User: My target is an ImmA/IrrE family metallo-endopeptidase from Micrococcales. Where does this 66-residue helical minibinder sit on it?

Target: MFDPWLVLRGQPHIRLEWATLEGRVGETNGVDLIRLDTRLLQVERRCVLTHELVHVAAAHRGCQPVTVERGVRRRCSELLIHVQDLRRELRWARSMGELAAELWVTERVLEDRLTHLTQQERNYLATGETAALTA

Starting binder: MTLKQMLIKIISVAAAVDHGVNVKDEIADLKRTLKENASDFSKSEQKLHRFLIRDVDTEAKRKAAQ

Model: It lies against a mostly helical surface, where the target's nonpolar L90, M96 and L125 mix with the polar T115, Q119 and R122, beside a loop carrying R94 and S95. All structures here are computed, so every effect on binding is a prediction rather than a measurement. Each mutant is compared with the parent, meaning the best design so far.

User: What does I11D/A15D do?

Model: This mutant is predicted to bind far worse. In binder helix 1, I11 rests against the target's L117, R122 and L125, while A15 grazes target N123 and A126. The mutant cannot be placed reliably, so its contacts are unknown. Burying carboxylates near leucines is probably costly, but the effects of the two swaps cannot be separated.

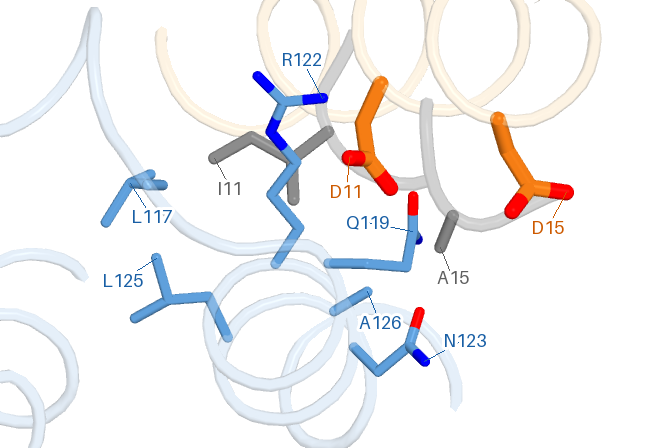
I11D/A15D near target L117, R122, L125 and A126, with old side chains gray, new ones orange and target residues blue. Throughout, dashed lines are the polar contacts of just the one model drawn; a bond that most other predictions lack is treated as absent in the text.

User: And L7I?

Model: The calculation disfavors it. L7, in helix 1, only brushes the target's L90 and L114, whereas isoleucine settles against L90. That closer contact does not explain the loss, though branching near the backbone may suit the helix less well.

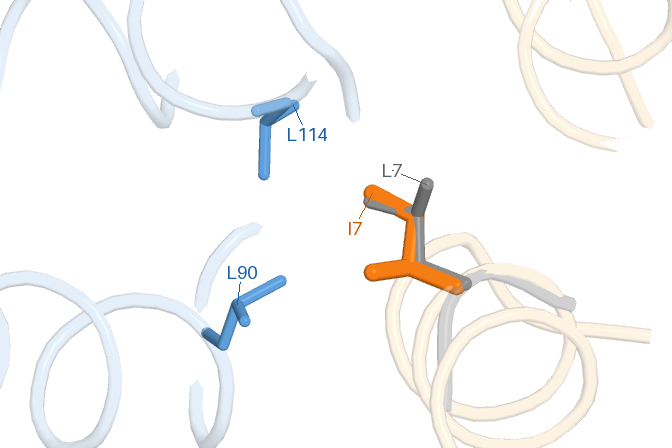
L7I beside target L90 and L114.

User: How about M6E?

Model: It is predicted to weaken binding greatly. Neither side chain at this helix 1 position keeps contact with the target. Nearby, target L90 trades binder K4 for L7 as a packing partner, so the new charge may act indirectly by shifting the helix.

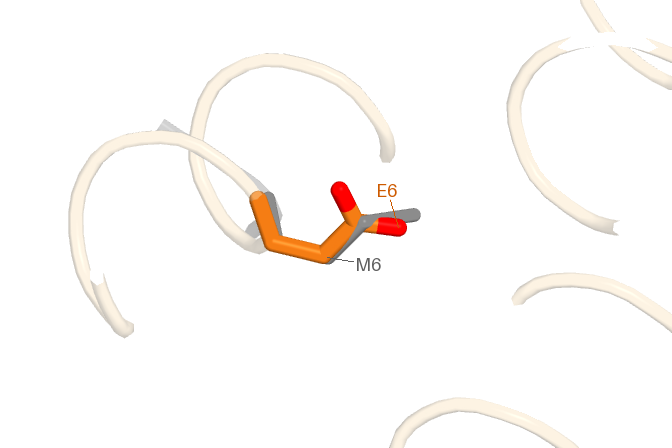
M6E, with no target residue close enough to draw.

User: What happens with K4Q/I8M?

Model: The pair is predicted to bind far better and becomes the parent. In helix 1, K4 lies against target L90 and forms a salt bridge with target E129. Q4 gives up that bridge, contacts the target's L90 and R91, and makes a backbone-to-backbone hydrogen bond with its A93. M8, like I8, meets target L90 and E129.

Binder T2 now touches target R94, and binder L3 gains a backbone hydrogen bond to R94 and contact with target L99, although I11 loses target L117. A closer fit along the loop may explain the gain, but neither swap can be credited alone.

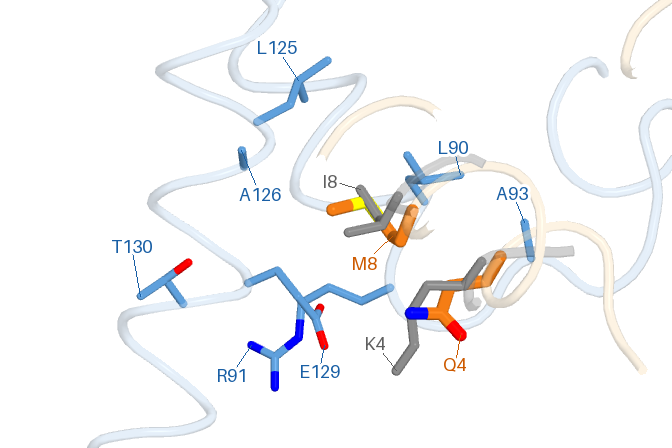
K4Q/I8M with target L90, R91, A93 and E129.

User: What does D55E do to that parent?

Model: It is predicted to bind worse. The swap lengthens an acidic side chain in helix 3, but neither version steadily touches the target, so the contacts offer no explanation.

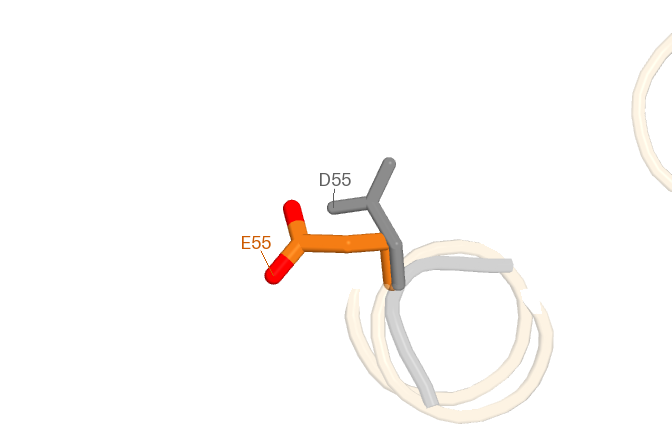
D55E, with no target residue within drawing range.

User: And F51K?

Model: This swap is favored by the calculation and carries forward. Lysine keeps the contact that phenylalanine makes from helix 3 to target T115. Binder L48 gains target E111, while binder M8 loses target E129. A flexible chain with a charged tip may suit this polar spot better than an aromatic ring.

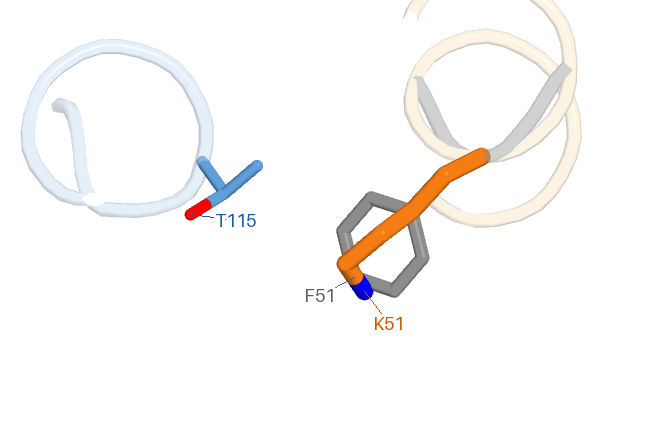
F51K beside target T115.

User: What about A14G?

Model: Predicted binding is about the same, so the parent stays. Both residues merely skim target R122 from helix 1. Binder L3 and Q4 lose their backbone hydrogen bonds to the target loop, and L3 leaves target L99, suggesting that these contacts are not essential.

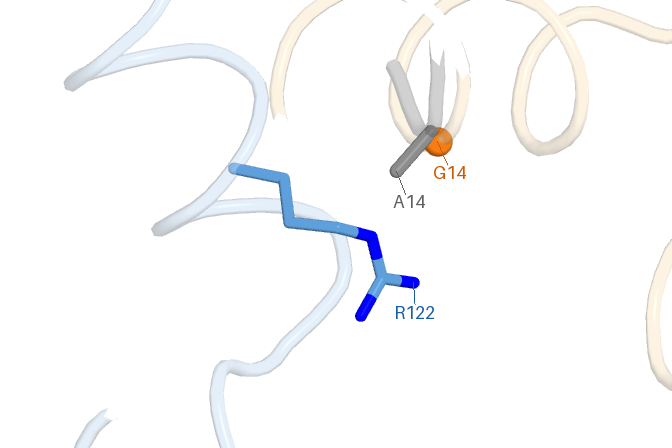
A14G near target R122.

User: How does E26D fare?

Model: The calculation strongly disfavors it. Neither acid holds a target contact from this position in helix 2, so the interface does not account for it. Aspartate's weaker tendency to form helices is one possible cause.

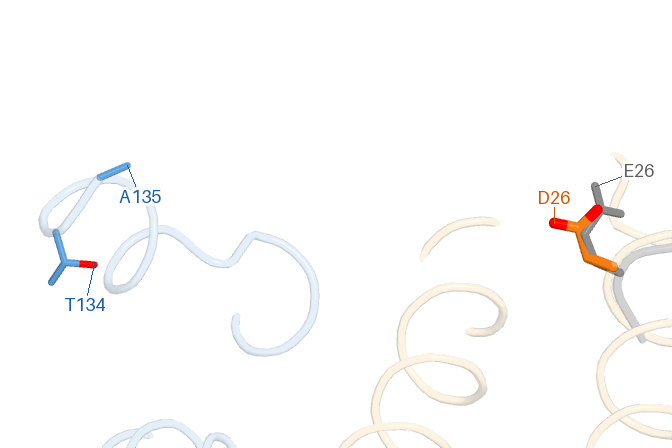
E26D with target T134 and A135.

User: What does K51M do?

Model: It is predicted to weaken binding. Methionine keeps target T115 and adds E111, but binder L48 loses E111 and binder L3 loses its backbone bond to target R94. The positive charge that methionine lacks may be useful near the acidic E111.

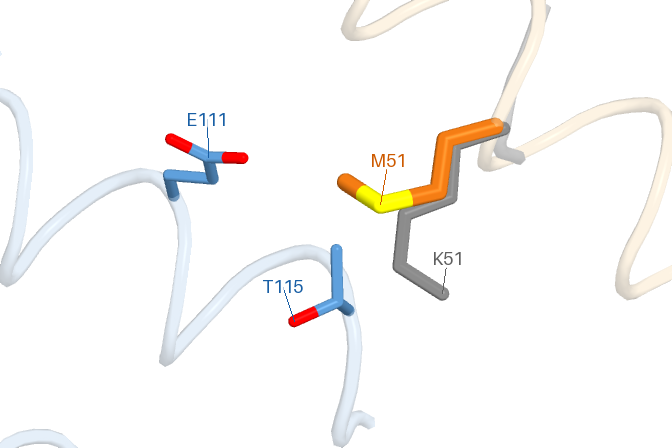
K51M beside target E111 and T115.

User: And E26Y?

Model: The prediction is essentially unchanged, and the swap is not kept. Where glutamate has no lasting contact, tyrosine leans on target L133 and hydrogen-bonds to its backbone. That residue is near the end of the target chain, where contacts may be worth little.

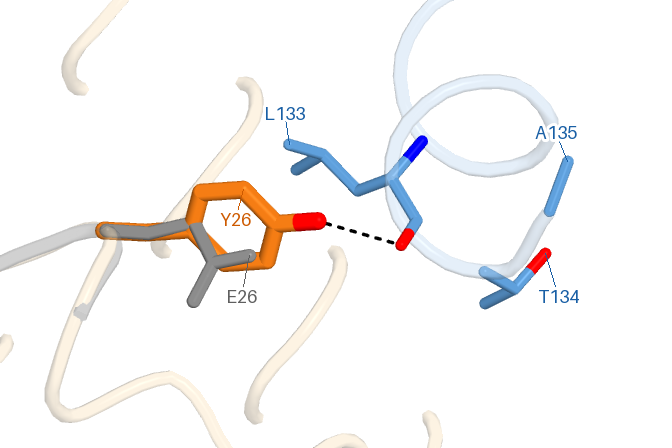
E26Y with target L133, T134 and A135.

User: What about D18E?

Model: This mutant is predicted to bind worse. D18, in helix 1, touches target Q119 and forms a salt bridge with target R122. Glutamate keeps Q119 but loses the bridge, plausibly because its extra methylene misplaces the charge. Elsewhere, binder M8 regains target E129 and binder L48 loses target E111.

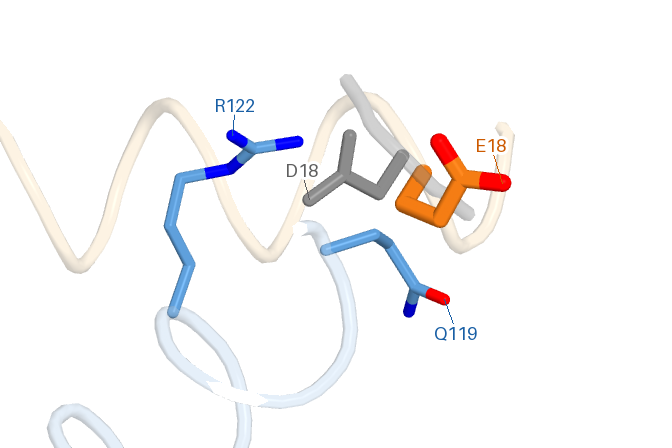
D18E beside target Q119 and R122.

User: How does S12A compare?

Model: The calculation has no real preference, so the parent stands. From helix 1, serine lightly touches target A126 and L133, and alanine only A126, so the hydroxyl seems dispensable. Binder L48 loses target E111 here too, which argues against blaming other outcomes on that contact alone.

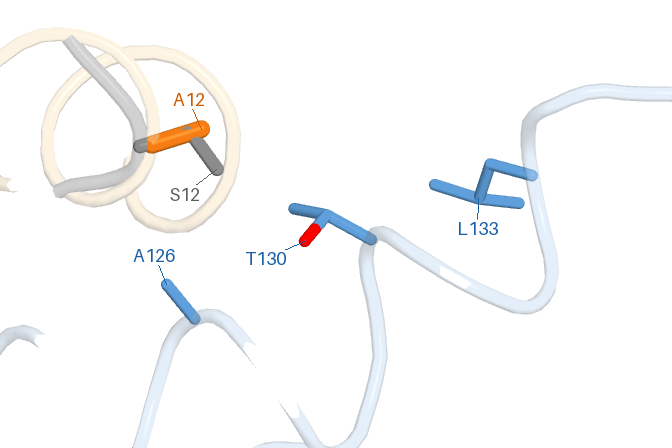
S12A near target A126, T130 and L133.

User: What happens with L3Q?

Model: Binding is predicted to weaken sharply. L3, early in helix 1, nestles among the target's R94, S95, M96 and L99. Glutamine retains the backbone bond to R94 and contact with S95 and M96, but no longer packs against R94 or L99. Although binder L7 gains target L114, a polar amide probably fits this partly greasy patch poorly.

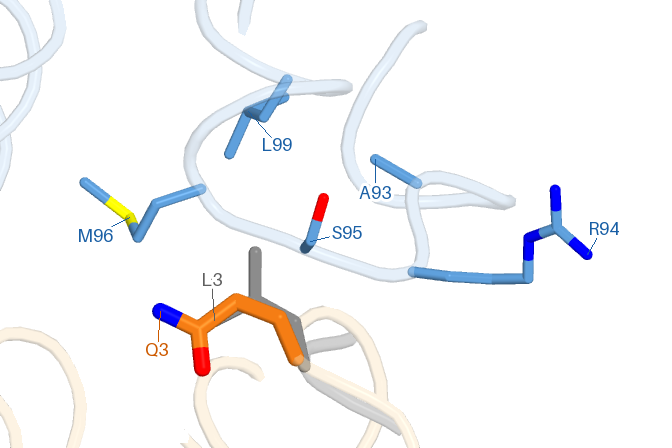
L3Q among target R94, S95, M96 and L99.

User: And L48R?

Model: It is heavily disfavored by the calculation. L48 reaches from helix 3 to target M96 and E111, whereas the arginine mutant has no dependable binding arrangement. Burying a charge beside M96 may cost more than any attraction to E111 repays.

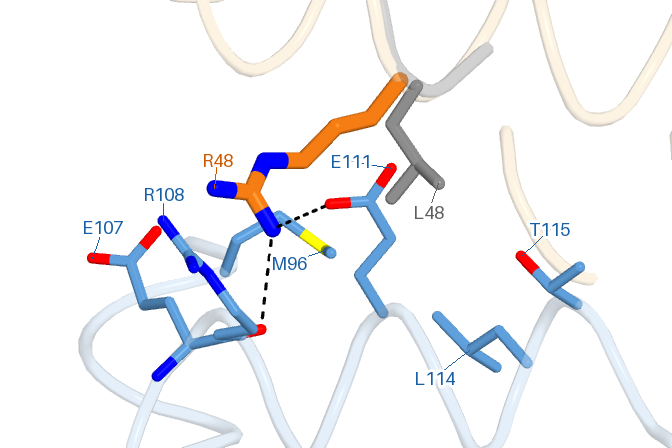
L48R with target M96, E107, E111 and L114.

User: What does K51V do?

Model: Valine is predicted to bind worse. It scarcely reaches target T115, which lysine lies against, and binder L48 loses target E111. With phenylalanine, methionine and valine all behind lysine, this position seems to prefer reach combined with a charged tip.

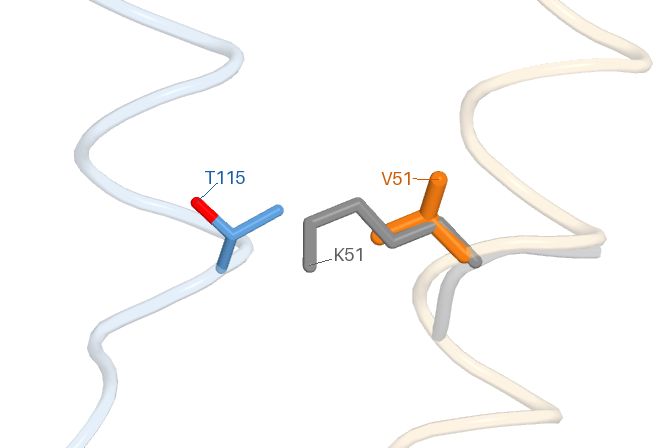
K51V beside target T115.

User: How about L48F?

Model: It is predicted to strengthen binding, and this mutant becomes the parent. Phenylalanine keeps target M96 and E111 and adds L114. The binder's L3, L7 and M8 gain the target's L90, L114 and L125, respectively. Meanwhile, L3 loses its packing and backbone bond with target R94, and Q4 loses target R91. The ring probably fills this space more fully than leucine, without arginine's charge.

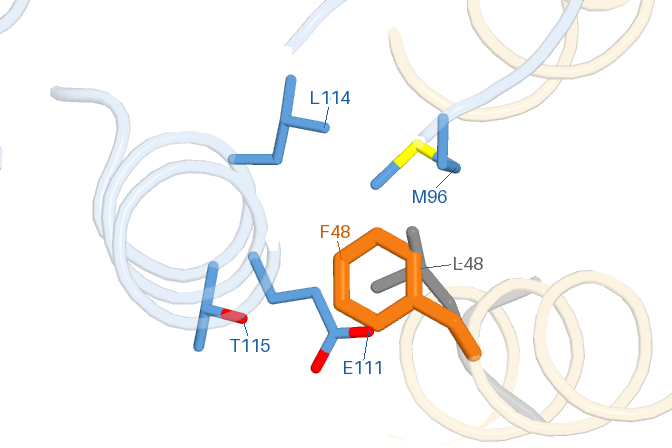
L48F with target M96, E111, L114 and T115.

User: And E45Q?

Model: This mutant is predicted to bind much worse. E45, in helix 3, sits against target S95 and M96 and hydrogen-bonds to the M96 backbone. Glutamine keeps only the packing with M96, perhaps because an amide is a weaker acceptor than a carboxylate. Binder L3 recovers its bond to target R94 but loses L90, and binder M8 loses target L125.

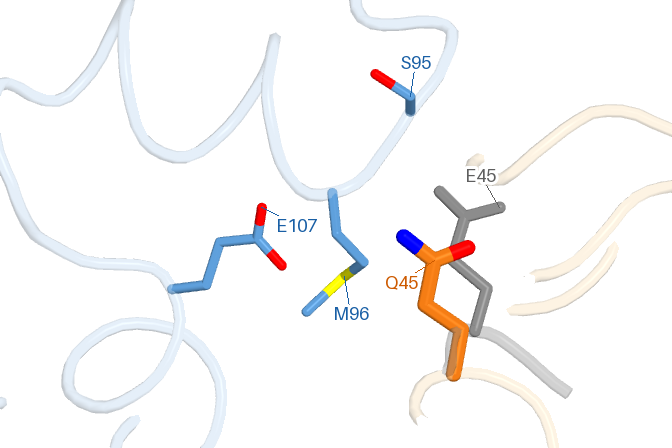
E45Q near target S95, M96 and E107.

User: Which design comes out best overall?

Model: K4Q/I8M/L48F/F51K, which is predicted to bind far better than the start and has a confidently modeled interface.

Final binder: MTLQQMLMKIISVAAAVDHGVNVKDEIADLKRTLKENASDFSKSEQKFHRKLIRDVDTEAKRKAAQ

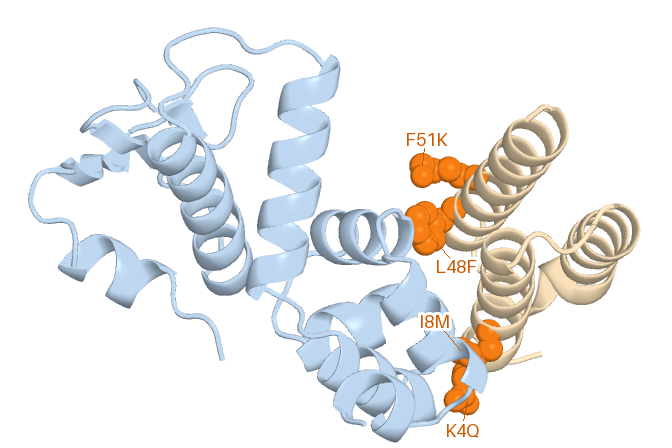
The final complex, with the target pale blue, the binder pale orange and side chains that differ from the start as orange spheres.

User: So what does this target want from a binder?

Model: The predictions favor a nonpolar face built from helices 1 and 3. Binder L3 covers target L90, M96 and L99, and the aromatic F48 covers target M96 and L114. The binder's L7, M8 and I11 extend that face across target L114, L117 and L125. Q4, against target L90, is supported only as a pair with M8.

Around that face, they favor precisely placed polar groups: glutamate at 45 for the target's M96 backbone, the shorter aspartate at 18 for its R122, and lysine at 51, which hydrogen-bonds to target T115 in the final design.

They disfavor polar or charged swaps in the nonpolar face, as in L3Q, L48R and I11D/A15D, along with nonpolar residues at 51, a longer acid at 18 and an amide at 45. They also warn against L7I, and against M6E, E26D and D55E, even though those three positions hold no steady target contact before or after the swap.